# Mutating a helical minibinder against ribosomal protein uS19

The target is uS19, a protein of the small ribosomal subunit of *Thermus thermophilus*. The site comprises a helix bearing both aliphatic and acidic side chains, its flanking loops, and a neighboring turn that presents a glutamate.

Target sequence: PRSLKKGVFVDDHLLEKVLELNAKGEKRLIKTWSRRSTIVPEMVGHTIAVYNGKQHVPVYITENMVGHKLGEFAPTRTYRGHGKEAKATKKK

The 72-residue binder meets this site with two helices.

Starting sequence: SKEEERRFRRSMIRYYKRIINLYRRYIKKMKARLAAAGGDDPKLIRKIKEFERNLRWRIRLRQAALEEDARQ

All structures and outcomes here are computed predictions rather than experimental measurements. Each step mutates the parent sequence, meaning the best design so far. Mutated residues always belong to the binder.

## Step 1: Alanine in place of Ser11, valine in place of Leu22

In the first helix, Ser11 brushes target Gly7 and Val8, while Leu22 rests against target Leu15. These mutations likely make the binder much looser than the parent sequence, which is retained. No reliable complex emerges. Valine is shorter than leucine and less suited to helices, which may contribute.

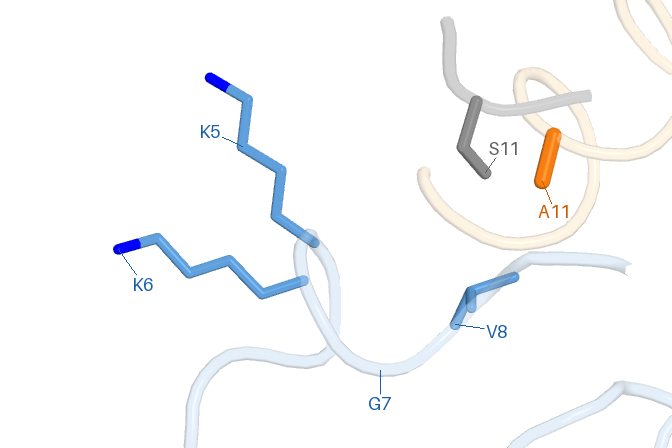
Alanine in place of Ser11 near target Gly7 and Val8, with the old side chain gray, the new one orange and target residues blue. These views use one predicted model apiece and draw its polar contacts as dashes; the text counts only contacts that most of the models share.

## Step 2: Isoleucine in place of Tyr26, glutamate in place of Arg58

Tyr26, in the first helix, covers target Leu19 and Glu20; Arg58, in the second, forms a salt bridge with target Glu42. Introducing the pair leaves predicted affinity about unchanged, and neither is kept. Ile26 preserves both contacts, but Glu58 faces a like charge, and binder Arg18 loses a backbone hydrogen bond. The contacts do not explain why this costs so little.

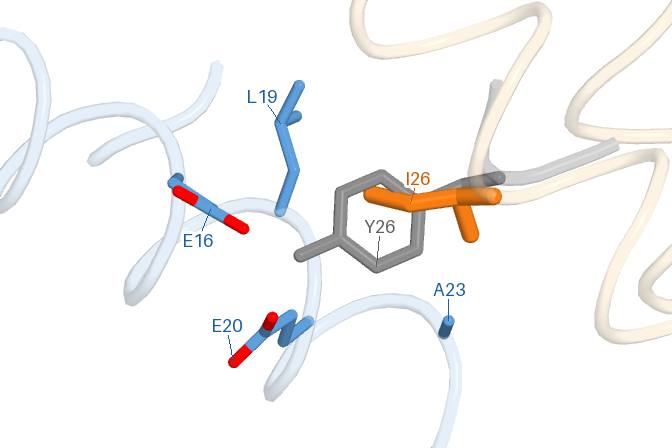
Isoleucine in place of Tyr26, with target Leu19 and Glu20.

## Step 3: Leucine in place of Ile19, arginine in place of Phe51

Ile19, in the first helix, touches target Glu42; Phe51, in the second, lies against target Leu19, Asn22 and Ala23. Predicted association is strongly disfavored relative to the parent sequence, which stands. The variant cannot be placed with confidence. A charge on this largely nonpolar patch is a plausible cause.

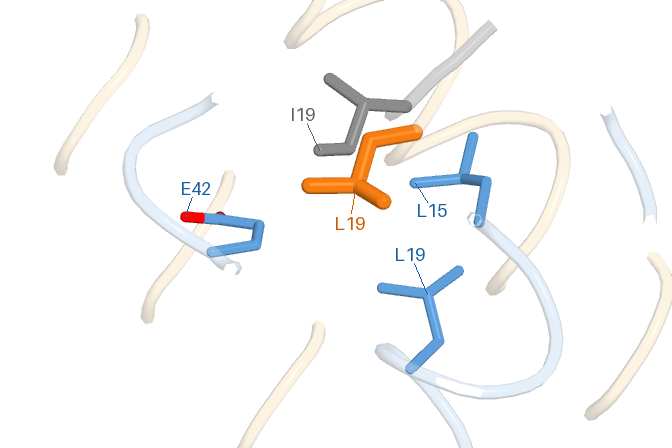
Leucine in place of Ile19, with target Leu15, Leu19 and Glu42.

## Step 4: Glutamine in place of Lys47, tyrosine in place of Arg58

In the second helix, Lys47 hydrogen-bonds to the backbone of target Asn22 and touches Ala23, while Arg58 pairs with target Glu42. The mutations likely make a tighter binder, which becomes the parent sequence.

Gln47 only grazes the target, but Tyr58 both lies against and hydrogen-bonds to target Glu42. Binder Arg33 also gains a hydrogen bond to the backbone of target Ala23. Tyrosine may suit glutamate because its ring can cover the methylene groups while its hydroxyl meets the carboxylate, although neither mutation is tested alone.

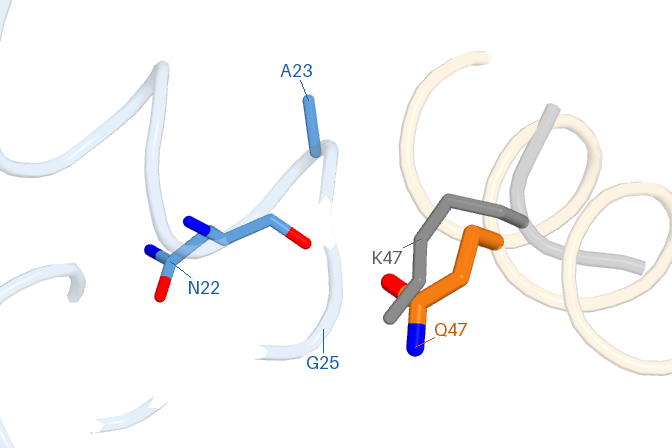
Glutamine in place of Lys47, with target Asn22, Ala23 and Gly25.

## Step 5: Leucine in place of Phe8, glutamate in place of Arg14

In the first helix, Phe8 now touches target Leu4, and Arg14 has no steady partner on the target. Introducing these mutations increases predicted affinity, and both enter the parent sequence. Leu8 settles against target Lys6, while Glu14 makes no lasting contact. Leucine may fit this loop better, or glutamate may ease repulsion between two positively charged proteins.

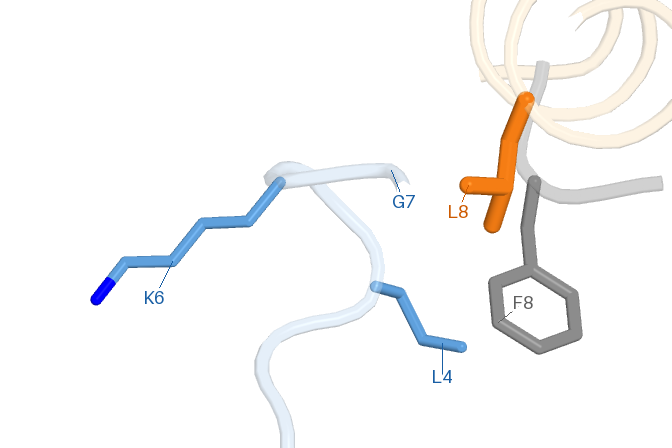
Leucine in place of Phe8, with target Leu4, Lys6 and Gly7.

## Step 6: Valine in place of Tyr26, tyrosine in place of Phe51

Both original rings contact target Leu19 and Ala23. For this variant, modelled association is strongly disfavored, and the mutations are dropped. No dependable binding mode appears. Valine may cover too little of the patch, or the added hydroxyl may be costly to bury.

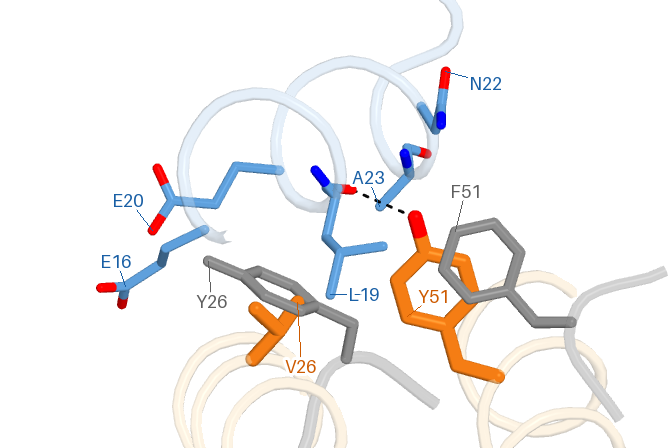
Valine in place of Tyr26 and tyrosine in place of Phe51, with target Leu19 and Ala23.

## Step 7: Arginine in place of Met12, valine in place of Leu22

Met12, in the first helix, rests on target Val8, and Leu22 on target Leu15 and Glu16. The pair likely makes a looser binder and is discarded. Arg12 turns to target Lys5 and Lys6, hydrogen-bonding to the former's backbone, while Val22 trades target Leu15 for Leu19. The new contacts apparently fail to repay the original hydrophobic packing.

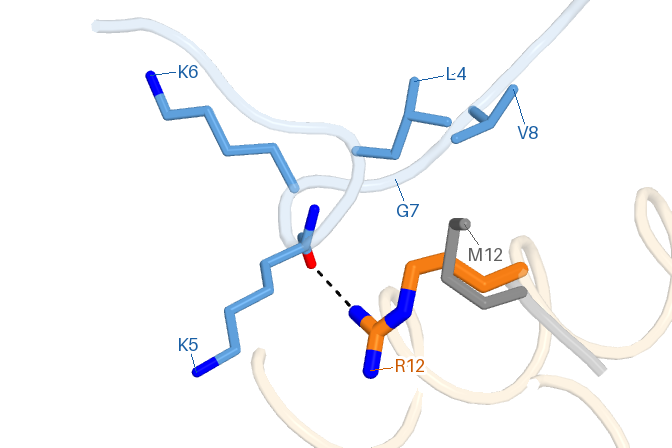
Arginine in place of Met12, with target Lys5, Lys6 and Val8.

## Step 8: Arginine in place of Met12, methionine in place of Tyr15

Met12 and Tyr15, a helical turn apart, share target Val8. Introducing both mutations sharply decreases predicted affinity, so the parent sequence stays. No reliable complex is obtained, perhaps because both supports for that valine change at once.

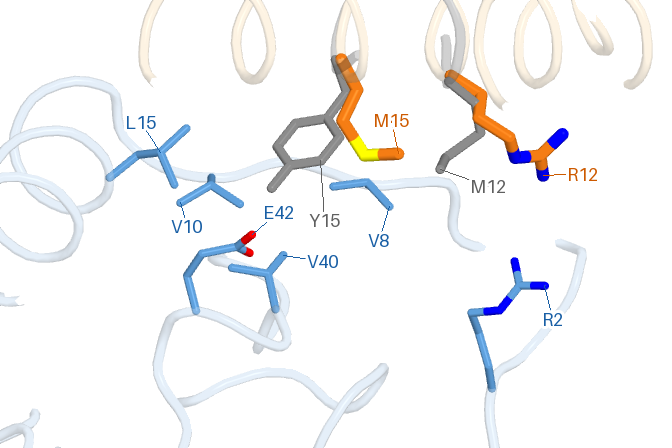
Arginine in place of Met12 and methionine in place of Tyr15, overlaid on the parent's pose near target Val8 and Val10.

## Step 9: Leucine in place of Arg33, tyrosine in place of Lys43

Arg33, late in the first helix, hydrogen-bonds to the backbone of target Ala23; Lys43, early in the second, skims target Gly25. Predicted association is disfavored, and the parent sequence stands. Tyr43 gains contact with target Lys24 and a hydrogen bond to the Gly25 backbone, but Leu33 disengages. Arginine may be the better partner for the exposed carbonyls at this helix end.

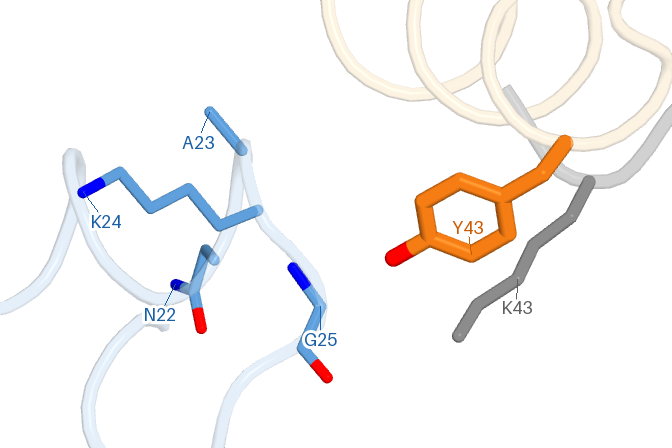
Tyrosine in place of Lys43, with target Lys24 and Gly25.

## Step 10: Asparagine in place of Arg25, tyrosine in place of Met30

In the first helix, Arg25 forms a salt bridge with target Glu16, and Met30 touches target Ala23. The mutations likely make a far looser binder and are rejected. Its placement is uncertain, but neutral asparagine cannot preserve the ion pair, and tyrosine may crowd the alanine.

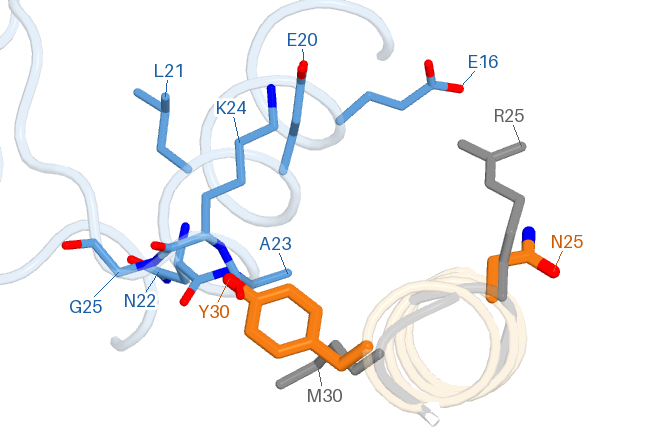
Asparagine in place of Arg25 and tyrosine in place of Met30, overlaid on the parent's pose near target Glu16 and Ala23.

## Step 11: Phenylalanine in place of Leu8, histidine in place of Arg25

Leu8 contacts target Lys6, and Arg25 pairs with target Glu16. Introducing these mutations greatly decreases predicted affinity; neither is kept. Phe8 moves to target Gly7, and His25 has no steady contact. Losing the salt bridge to a shorter, mostly neutral side chain probably contributes, though the restored phenylalanine may too.

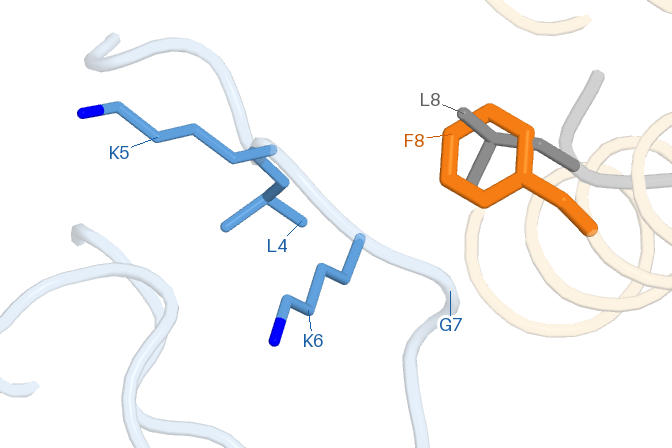
Phenylalanine in place of Leu8, with target Lys6 and Gly7.

## Step 12: Phenylalanine in place of Leu8, arginine in place of Tyr58

Leu8 meets target Lys6, and Tyr58 engages target Glu42. With both starting residues restored, computed association is strongly disfavored, and the parent sequence remains. Phe8 touches target Lys6 and Gly7, and Arg58 recovers its salt bridge. Because binder Glu14 and Gln47 are still present, the loss suggests that Leu8, Tyr58 or both underlie much of the earlier gains.

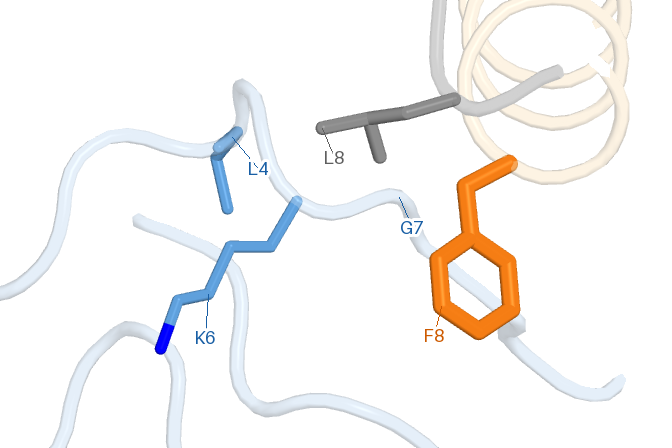
Phenylalanine in place of Leu8, with target Leu4, Lys6 and Gly7.

## Step 13: Asparagine in place of Tyr26, isoleucine in place of Gln47

Tyr26 spans target Leu19, Glu20 and Ala23, whereas Gln47 merely brushes the end of that helix. The pair likely makes a much looser binder and is dropped. No convincing complex emerges. Small, polar asparagine is probably a poor substitute for the ring's broad surface.

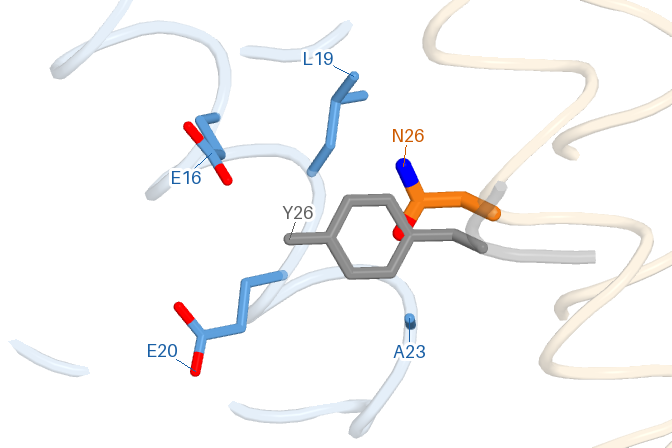
Asparagine in place of Tyr26, with target Leu19, Glu20 and Ala23.

## Step 14: Isoleucine in place of Glu4, asparagine in place of Lys43

Glu4, near the binder's amino terminus, has no steady target contact, and Lys43 grazes target Gly25. Introducing the mutations leaves predicted affinity essentially unchanged, so the parent sequence stays. Neither new residue holds a contact, consistent with peripheral positions. Binder Met12 and Trp57 pick up target Leu4 and Pro1, respectively, without evident benefit.

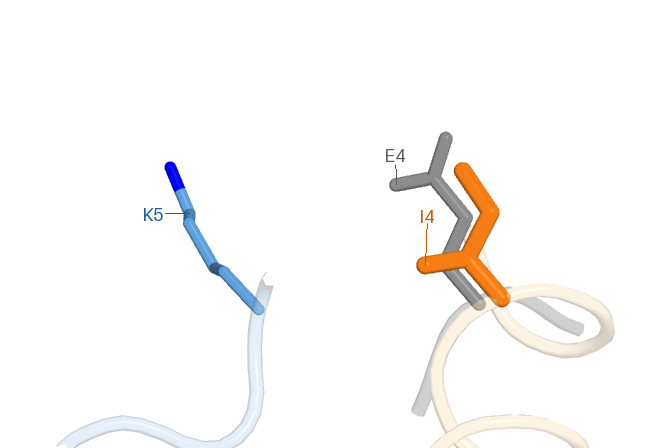
Isoleucine in place of Glu4, with target Lys5.

## Step 15: Alanine in place of Met12, isoleucine in place of Tyr26

Met12 covers target Val8, and Tyr26 covers target Leu19, Glu20 and Ala23. Predicted association is strongly disfavored, and the variant is set aside. Ala12 only skims target Leu4, and Ile26 retains just target Leu19. Since isoleucine is tolerated in step 2, truncating methionine may be the larger cost, although the parent sequence differs.

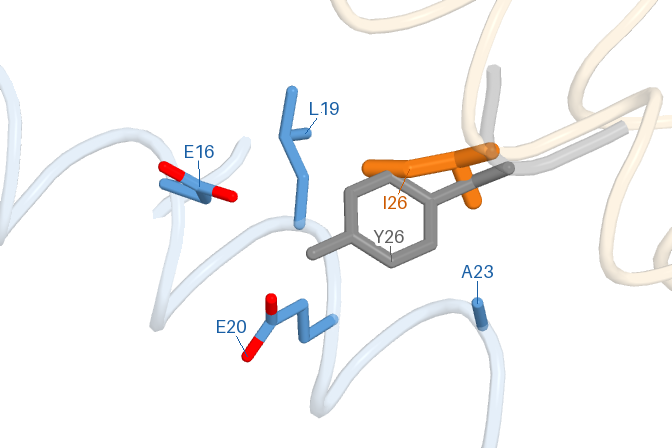
Isoleucine in place of Tyr26, with target Leu19, Glu20 and Ala23.

## Step 16: Methionine in place of Tyr15, isoleucine in place of Met30

Tyr15 leans on target Val8, and Met30 on target Ala23. These mutations likely loosen binding greatly and are not carried forward. The binding mode is unresolved. Flexible methionine may replace a flat ring poorly, and branched isoleucine may lack the reach needed at position 30.

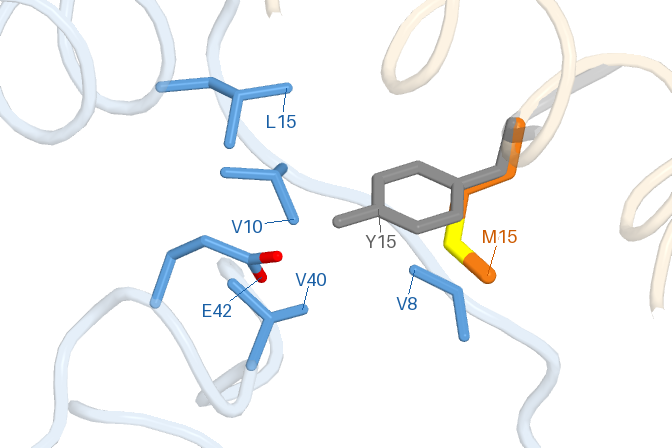
Methionine in place of Tyr15, overlaid on the parent's pose near target Val8, Val10 and Val40.

## Step 17: Phenylalanine in place of Tyr15, tryptophan in place of Tyr58

Tyr15 contacts target Val8, and Tyr58 hydrogen-bonds to target Glu42. Introducing these aromatic exchanges sharply decreases predicted affinity, and the parent sequence is retained. No reliable complex results. Both hydroxyls disappear and position 58 grows bulkier, so aromatic character alone seems insufficient at one or both positions.

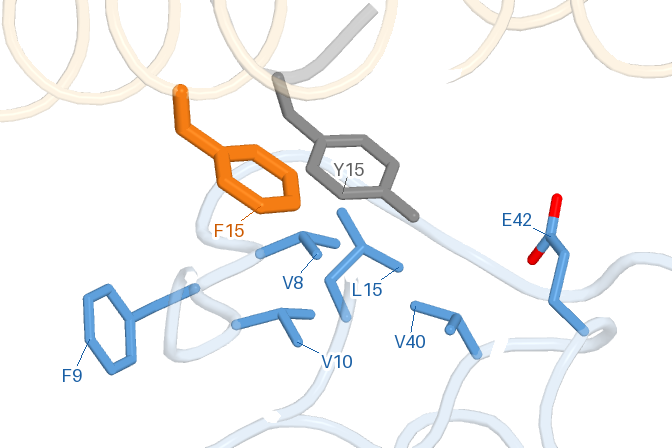
Phenylalanine in place of Tyr15, with target Val8, Val10 and Val40.

## Step 18: Alanine in place of Ser11, methionine in place of Tyr15

Ser11 lightly touches target Val8, on which Tyr15 rests. Modelled association is strongly disfavored, and neither mutation is kept. The variant has no well-defined position on the target. Each mutation has already accompanied a large predicted loss, so either could be disturbing the fit against this loop.

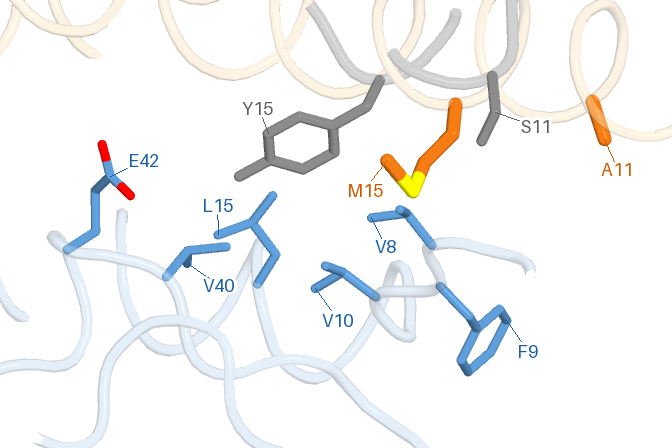
Alanine in place of Ser11 and methionine in place of Tyr15, with target Val8 and Val10.

## Step 19: Methionine in place of Tyr15, glutamate in place of Tyr26

Tyr15 sits against target Val8, and Tyr26 against target Leu19, Glu20 and Ala23. The pair likely makes a far looser binder, leaving the parent sequence in place. The binder shifts: Met15 meets target Phe9 and Val10, Glu26 scarcely reaches the helix, and binder Arg18 loses its hydrogen bond to target Val10. Lost ring packing and repulsion from target Glu20 are plausible causes.

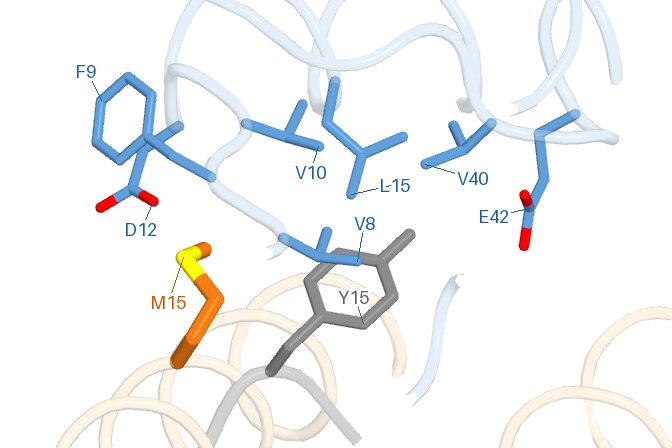
Methionine in place of Tyr15, with target Val8, Phe9 and Val10.

## The resulting design

The best design comes from step 5, with leucine in place of Phe8, glutamate in place of Arg14, glutamine in place of Lys47 and tyrosine in place of Arg58. It is predicted to bind far better than the starting design, with a confidently modelled interface.

Final sequence: SKEEERRLRRSMIEYYKRIINLYRRYIKKMKARLAAAGGDDPKLIRQIKEFERNLRWYIRLRQAALEEDARQ

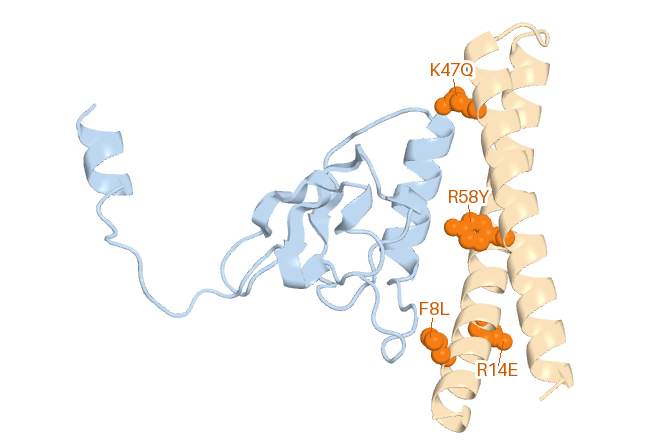
The final complex, with the target pale blue, the binder pale orange and the side chains that differ from the start as orange spheres.

## What the target wants from a binder

Along the target's amino-terminal loop, the predictions favor binder Leu8 against target Lys6, with Met12 and Tyr15 covering target Val8. Along the target helix, they favor substantial nonpolar surfaces: Leu22 against target Leu15, Tyr26 and Phe51 around target Leu19, and Met30 against target Ala23.

Polar contacts frame this packing. Binder Arg18 and Arg25 pair with target Asp12 and Glu16, respectively, and binder Arg33 reaches the backbone of target Ala23. Target Glu42 is held by binder Ile19 and two hydrogen-bonding tyrosines, Tyr23 and Tyr58. Binder positions 4 and 43 appear more tolerant.

Because the mutations come in pairs, individual assignments remain inferences. The predictions nevertheless favor designs that avoid shortening Met12 or Leu22, replacing Tyr15 or Tyr58, removing the charge at 25 or 33, or putting small polar or charged side chains against target Leu19.